Mutations in a minibinder against adenosylcobinamide kinase

The target, adenosylcobinamide kinase from Eubacteriales: MSKVIMVTGGSRSGKSVIAEQKAKEYGKRSVLYLATAIPIDDDMKERIRMHQERRDPEWGTYEGYRDLGEVVKNTEKNTILLDCVTVMITNILFEEEERDFDKISASEVEKLESEVIKELTNLVKAIRDEDKTLIIVSNEVGMSIVPSYRLGRIFSDISGKANQVLASLSDEVYVAISGLPLRLK

The starting binder, 67 residues long: MDFEEILEKLYKILFDQDHDISDLVLAYYSLKNFEKTKPGMSPEELMLEVLEFVSVAGGRPIKFELN

This is the structural model for those sequences.
């Protein structure tokens, strides 16, 4: 039977560690890590390396943030760890380096939101169809002050929608507070 | 300051406050975008814009000090 577990939280909440523990519990060594943070420079590479040292060396890694449903269908791993939705959204928003978020149209924002939601719903569908386990990490943005400029509002709206959709599709939802999981669903 | 110098300062601020990988990614891509879409901003103004975005998207306030 398939399983979808969502772990939310703020920066430094312990959400990634909690999610990795869940992935280890369900998948043991059969885990595919979906790395949405692609290494860009030496400082980021070092942070990613330190993060990777926590993981079982038998785990696979896929670097990317698009076509994740197909990745799920093509892997032999039975458990998928997506870390994280926040970075996935960031990558999609900034794919066009010169996209001006102060001038972006409402229809383009709707298109970007739809692309994010479609990737996530396709991913969950693939998990269900393949009878696999998915652990999702995402930032909680609903407790933040609403930003005064458009990019912040756009990001918060898309991230909030994505989190609502994922929470609706998940079997279990946790919020990480100070390294401790609080079960919401 | 050029892109690399601004980014190093941003990473130091985030690193000193124990921010995770996602915040570094947020800082990188937003700075890269703002450099092109906000050409009238000083390096200090760009840093403030980036830190505001990272704070919002990361769900955590960021404390910073000007020199």
């Amino acid at each position: 039977m398939s399983k979808v577990i969502m772990v939310t939280g703020g920066s430094r909440s312990g959400k990634s560690v909690i999610a990795e523990q869940k992935a280890k519990e369900y998948g043991k060594r059969s885990v595919l890590y979906l790395a949405t943070a692609i290494p860009i420079d030496d400082d980021m590479k070092e942070r990613i390396r330190m993060h990777q040292e926590r993981r079982d060396p038998e785990w696979g890694t896929y670097e990317g943030y698009r076509d994740l449903g197909e990745v799920v269908k093509n892997t032999e791993k039975n458990t998928i760890l997506l870390d994280c939705v926040t970075v996935m959204i960031t990558n999609i928003l900034f794919e066009e380096e010169e996209r001006d978020f102060d001038k972006i149209s409402a229809s383009e924002v709707e298109k970007l939101e739809s692309e994010v939601i479609k990737e996530l719903t396709n991913l969950v569908k693939a998990i269900r169809d393949e009878d696999k386990t998915l652990i999702i990490v995402s930032n909680e943005v609903g407790m933040s002050i609403v930003p005064s400029y458009r990019l912040g509002r756009i990001f918060s709206d898309i991230s909030g929608k994505a989190n609502q959709v994922l929470a609706s599709l998940s079997d279990e939802v946790y919020v990480a507070i100070s390294g401790l999981p609080l079960r919401l669903k | 300051m050029d892109f690399e110098e601004i980014l190093e300062k941003l990473y130091k601020i985030l690193f000193d406050q124990d921010h995770d990988i996602s915040d570094l990614v947020l800082a990188y891509y937003s700075l890269k975008n703002f450099e092109k879409t906000k050409p009238g901003m000083s390096p200090e103004e760009l840093m403030l814009e980036v830190l505001e975005f990272v704070s919002v998207a990361g769900g955590r306030p960021i404390k910073f000090e000007l020199n």

The site includes a basic stretch at target Arg12 and Lys15, helical surfaces around Met44, Phe94 and Phe155, and an acidic loop from Glu96 to Asp102. The binder meets it mainly with its second and third helices. All structures and binding effects here come from computation, not measurement. Each design is compared with the parent sequence, the best one found up to that point.

1. With leucine in place of binder Lys36, predicted binding stays put. The lysine, in helix 2, forms a salt bridge with target Glu97. Leucine gives that up but lies against Glu97 and Glu98, so this charge pair appears dispensable.

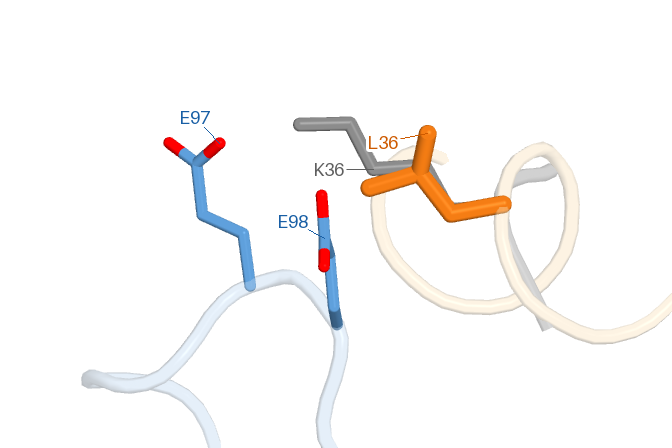
Leucine in place of Lys36 near target Glu97 and Glu98, with the old side chain gray, the new one orange and target residues blue. Throughout, dashed lines are the polar contacts of just the one model drawn; the description keeps to bonds found in a majority of the models.

2. The design with glycine in place of Asp18, alanine in place of Ile21 and serine in place of Gly58 looks neither better nor worse than the parent sequence in the prediction. The binder loses Asp18's salt bridge to target Arg12, and position 21 keeps target Ile48 but no longer reaches Arg47 or His51. Ser58 retains the backbone hydrogen bond to target Ser11. The lost contacts seem to matter little, although the mutations could offset one another.

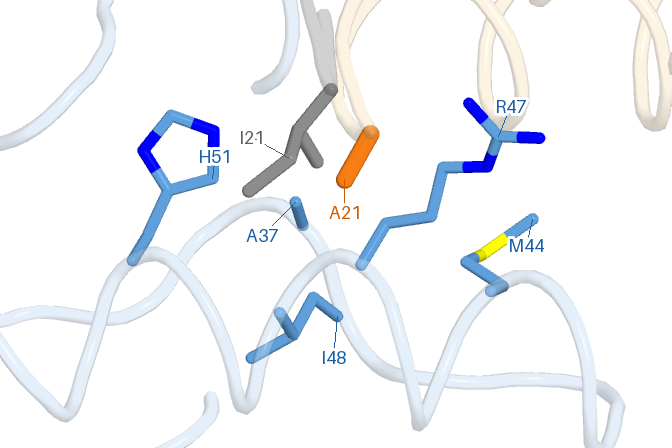
Alanine in place of Ile21, near target Arg47, Ile48 and His51.

3. The binder takes leucine in place of Asn33, arginine in place of Glu49 and tryptophan in place of Glu52, and its predicted affinity falls sharply. No reliable complex is modelled. In the parent sequence, Asn33 hydrogen-bonds to the backbone of target Glu97 and Arg99, which a leucine side chain cannot do, while both glutamates lie near target Tyr149. Losing those bonds is one plausible cause, but no mutation is isolated.

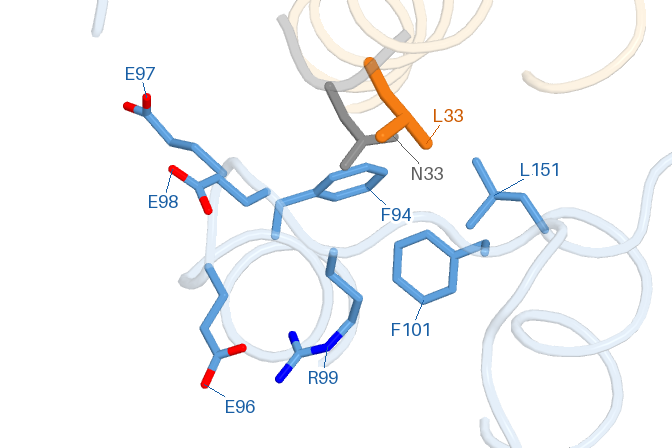
Leucine in place of Asn33, near target Phe94, Glu97 and Arg99.

4. Arginine in place of Phe53 gives a large loss in computed affinity. This helix 3 phenylalanine sits among target Phe94, Leu151 and Phe155, and with arginine the binder finds no dependable placement. The nonpolar cluster probably accommodates a charge poorly.

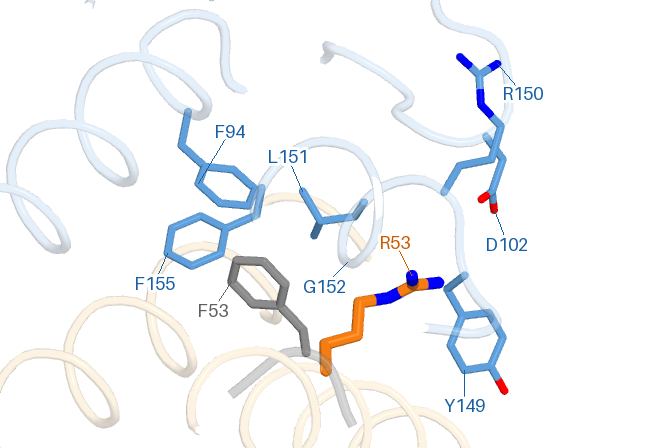
Arginine in place of Phe53, near target Phe94, Leu151 and Phe155.

5. With glutamine in place of Asn33, the binder is predicted to underperform the parent sequence. Glutamine still touches target Phe94, adds contact with Arg99 and Phe101, and keeps the hydrogen bond to the Arg99 backbone, but loses the one to Glu97. The same amide on a longer side chain apparently fits this loop less well.

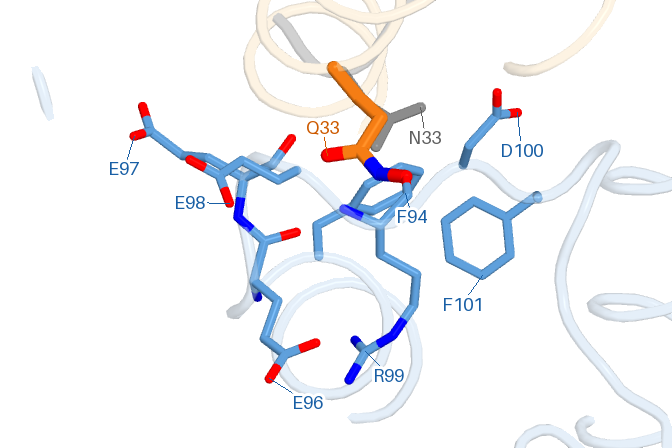
Glutamine in place of Asn33, near target Phe94, Glu97, Arg99 and Phe101.

6. With arginine in place of Lys36, glutamine in place of Lys38 and glutamine in place of Arg60, predicted binding goes down. Position 36 moves its salt bridge from target Glu97 to Glu98, and position 38 trades a salt bridge with target Asp102 for a hydrogen bond. Gln60 removes a like-charge pairing with target Arg12 but only grazes that loop. Binder Asp18 also loses its salt bridge, and Asn33 its bond to the Glu97 backbone, so the cost may be shared.

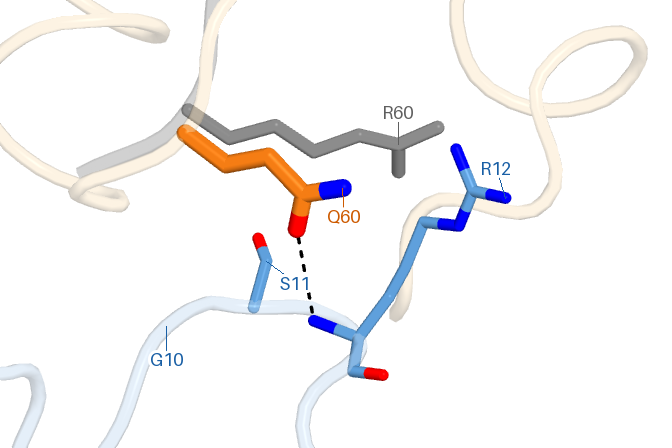
Glutamine in place of Arg60, near target Gly10, Ser11 and Arg12.

7. The design with glutamate in place of Asp18 looks much like the parent sequence in predicted binding. Either acid forms the salt bridge with target Arg12, and the binder loop presumably absorbs the extra length.

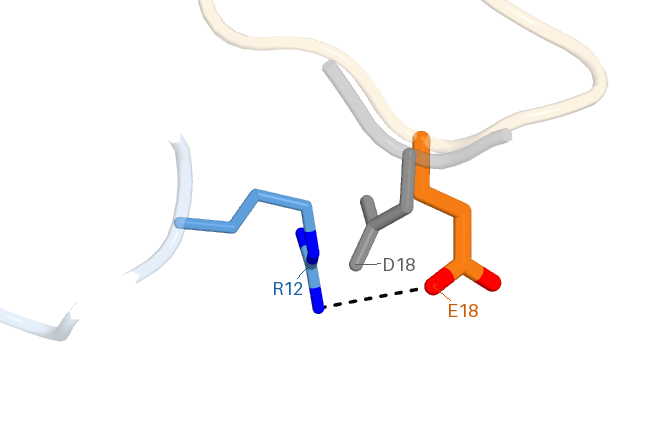
Glutamate in place of Asp18, beside target Arg12.

8. The binder takes threonine in place of Val25, and its modelled affinity holds steady. Valine, in helix 2, touches target Ala37, Met44 and Val87, whereas the similarly shaped but more polar threonine keeps only Val87. The reduced contact carries no evident penalty.

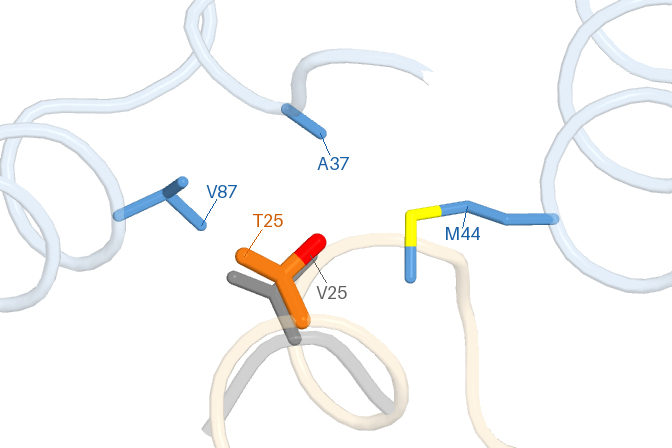
Threonine in place of Val25, near target Ala37, Met44 and Val87.

9. Glycine in place of Ile21, asparagine in place of Lys32 and glutamate in place of Ala57 together give a large loss in predicted affinity. The modelled complex is too uncertain to read. Glycine may destabilize helix 2, and asparagine cannot keep Lys32's salt bridge to target Glu97. Glutamate puts a larger, charged group where Ala57 rests against target Phe155 and bonds to Asn139 through its backbone. Any of these could contribute.

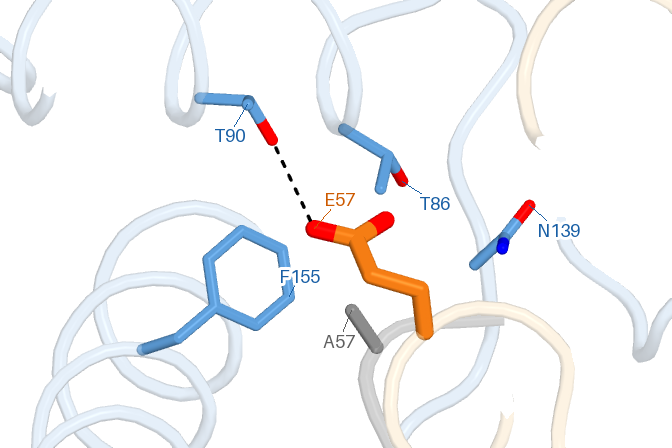
Glutamate in place of Ala57, near target Asn139 and Phe155.

10. With arginine in place of Lys36, aspartate in place of Phe53 and leucine in place of Gly58, the binder is computed to fall far short of the parent sequence. No trustworthy binding geometry emerges. A charge again replaces the ring that meets target Phe94, Leu151 and Phe155, making position 53 a likely cause in light of design 4. Leucine may also crowd the backbone contact with target Ser11.

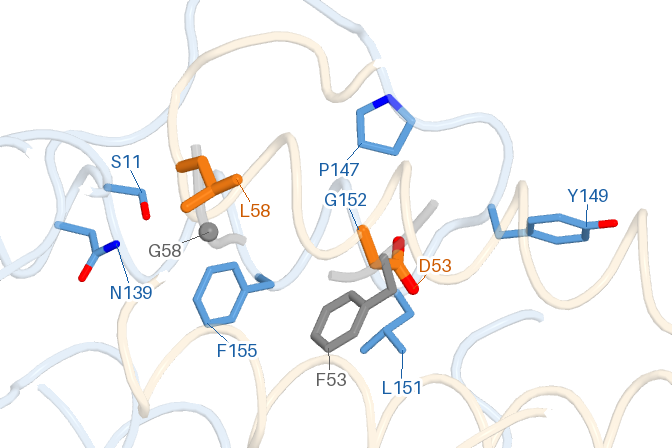
Aspartate in place of Phe53 and leucine in place of Gly58, near target Ser11, Leu151 and Phe155.

11. With tyrosine in place of Asp23, tryptophan in place of Val25 and phenylalanine in place of Glu52, predicted binding goes down. Tyr23 keeps the hydrogen bond to target Ser11, Trp25 extends to target Ile38 and Ile40, and Phe52 adds a backbone bond to target Tyr149. However, binder Tyr11 stops lying against target Asp41 and Asp43. The added bulk may displace helix 1, though the contacts do not settle the cause.

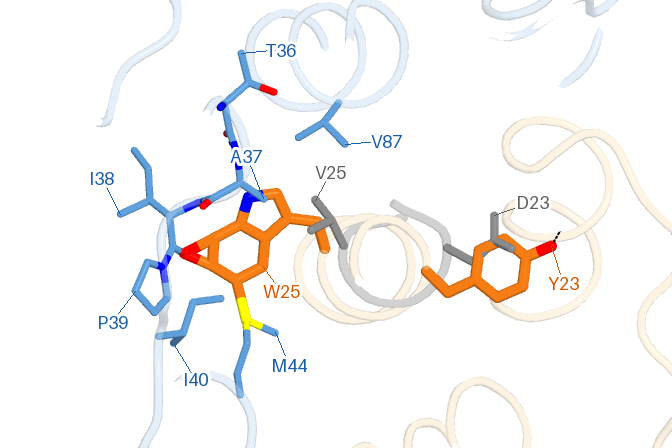
Tryptophan in place of Val25 and tyrosine in place of Asp23, with target Ala37, Ile38, Ile40, Met44 and Val87.

12. The design with phenylalanine in place of Glu49 looks no better or worse than the parent sequence in the prediction. The glutamate, in helix 3, only brushes target Tyr149. Phenylalanine lies against it and adds a backbone hydrogen bond, while binder Glu52 gains bonds to target Ser148. These additions bring no clear benefit.

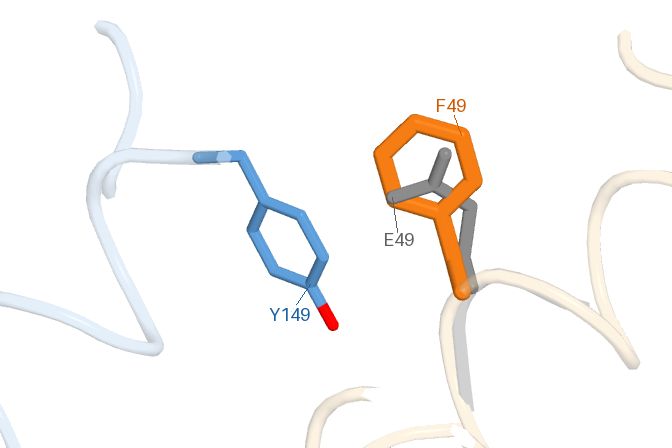
Phenylalanine in place of Glu49, beside target Tyr149.

13. The binder takes arginine in place of Glu49, and its predicted affinity rises. Arginine lies against target Tyr149 and forms a salt bridge with Asp102. Binder Lys38 gains a salt bridge to target Asp100, and Asp20 gains hydrogen bonds to Ser11 and Arg12, while Phe53 loses its backbone bond to Tyr149. Since phenylalanine also reaches Tyr149, the positive charge is the likelier source of the gain. This also points to the other mutations as the trouble in design 3. The design becomes the parent sequence.

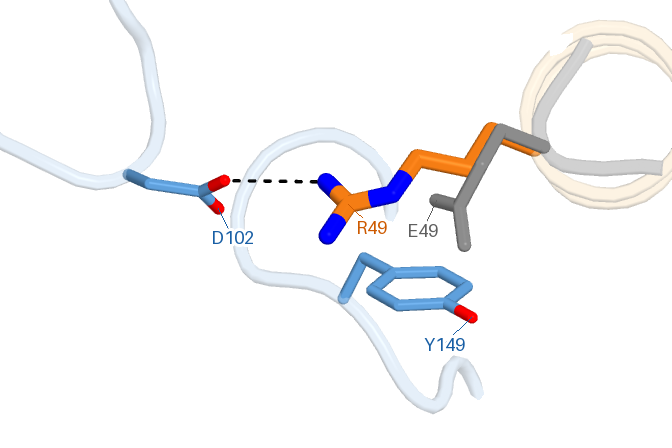
Arginine in place of Glu49, near target Asp102 and Tyr149.

14. Tryptophan in place of Ile21, asparagine in place of Val56 and histidine in place of Gly59 give a loss in computed affinity. Despite its size, Trp21 keeps only target Ile48. Asn56 hydrogen-bonds to target Ser156 but gives up valine's contact with Ile145 and Gly152 and its backbone bond to Ser144, which His59 now touches. Binder Asp20 loses its new hydrogen bonds. Weaker nonpolar contact may contribute, but the mutations cannot be separated.

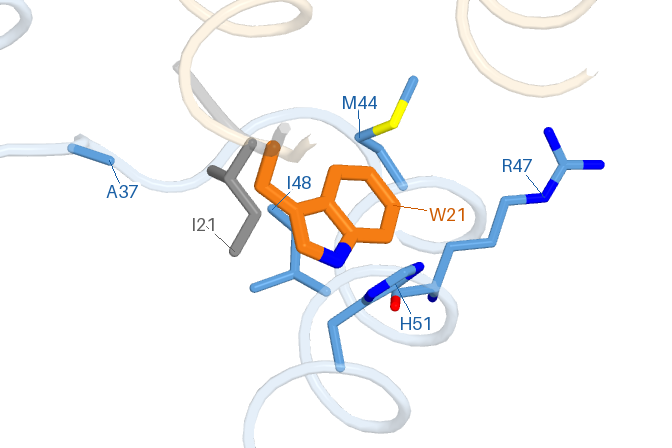
Tryptophan in place of Ile21, near target Arg47, Ile48 and His51.

15. With aspartate in place of Arg49, the binder is predicted to underperform the parent sequence. The short acid makes no lasting contact with the target, losing both Asp102 and Tyr149, and binder Lys38 loses its salt bridge to target Asp100. This supports a preference for positive charge beside the acidic loop.

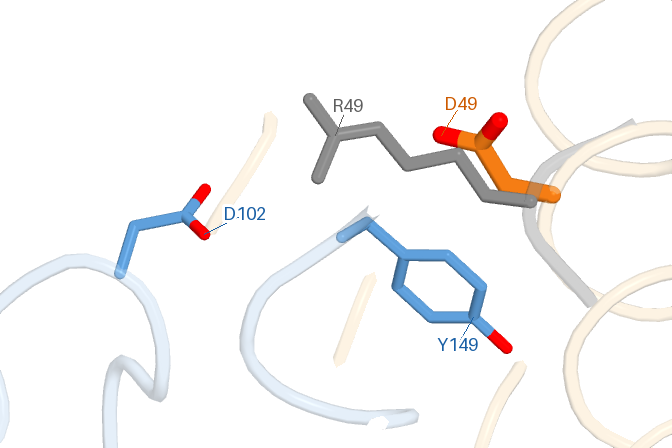
Aspartate in place of Arg49, near target Asp102 and Tyr149.

16. With tyrosine in place of Ile21, isoleucine in place of Val25 and leucine in place of Tyr29, predicted binding goes up. Tyr21 hydrogen-bonds to target Tyr33 and trades Arg47 for Ala37, keeping Ile48 and His51. Ile25 touches target Ala37 and Met44, as valine does in the parent sequence. Leu29 keeps target Thr90 and Phe94 and exchanges Ile40 for Asn91, while binder Leu26 gains Val87. The new hydrogen bond and a better helix 2 fit may both help, but neither is isolated. All three mutations enter the parent sequence.

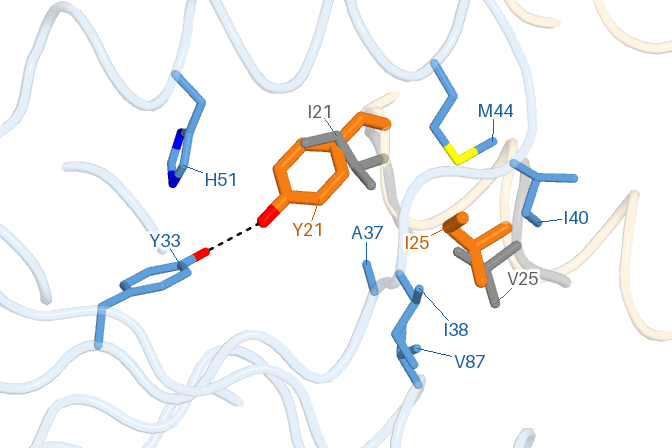
Tyrosine in place of Ile21 and isoleucine in place of Val25, near target Tyr33, Ala37, Met44 and His51.

17. The design with phenylalanine in place of Tyr21, glycine in place of Glu52 and isoleucine in place of Arg60 looks far worse than the parent sequence in the prediction. Lacking the hydroxyl, Phe21 loses the bond to target Tyr33 and shifts toward Met44 and Arg47. Gly52 gives up contact with target Pro147 and Ser148 and may loosen helix 3. Ile60 leaves target Arg12, and binder Asp18 loses its salt bridge there. With losses so widespread, the hydroxyl's share is unknown.

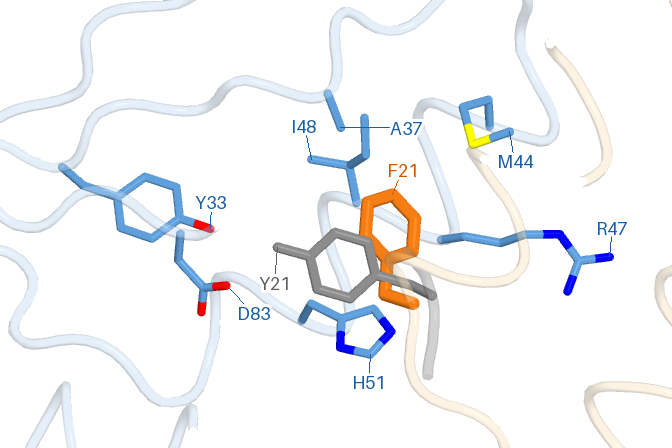
Phenylalanine in place of Tyr21, near target Tyr33, Met44, Arg47 and His51.

18. The binder takes arginine in place of Lys32, and its modelled affinity holds steady. Both bases form a salt bridge with target Glu97, so either appears to serve. Lysine is retained.

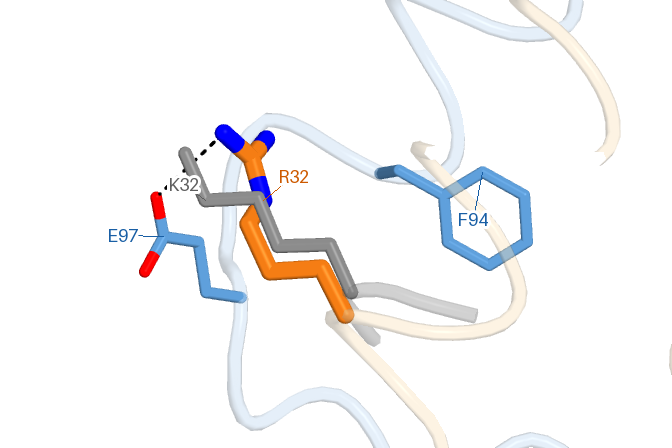
Arginine in place of Lys32, near target Phe94 and Glu97.

Design 16 is the best overall and is predicted to bind far better than the starting binder, with a confidently modelled interface. It carries Tyr21, Ile25, Leu29 and Arg49.

Final sequence: MDFEEILEKLYKILFDQDHDYSDLILAYLSLKNFEKTKPGMSPEELMLRVLEFVSVAGGRPIKFELN

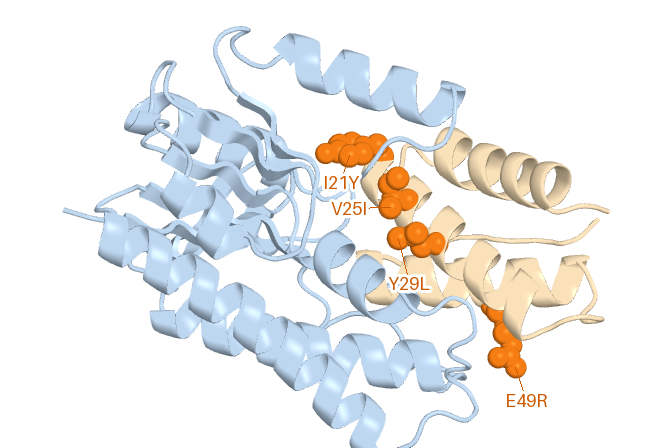
The final complex, with the target pale blue, the binder pale orange and side chains that differ from the start as orange spheres.

Single mutations give the firmest guidance. The predictions favor phenylalanine at binder position 53, against target Phe94, Leu151 and Phe155; asparagine at 33, bonding to the backbone of the acidic loop; and arginine at 49, paired with target Asp102. Evidence from combined mutations favors tyrosine at 21, reaching target Tyr33, with medium-sized aliphatic residues at 25 and 29. More tentatively, it supports keeping Lys38, Glu52, Val56 and a small residue at 57. Positions 18, 32 and 36 tolerate the single substitutions tried. The predictions disfavor a charge at 53, a longer amide at 33 and an acid at 49, and they give no consistent reward for added aromatic bulk.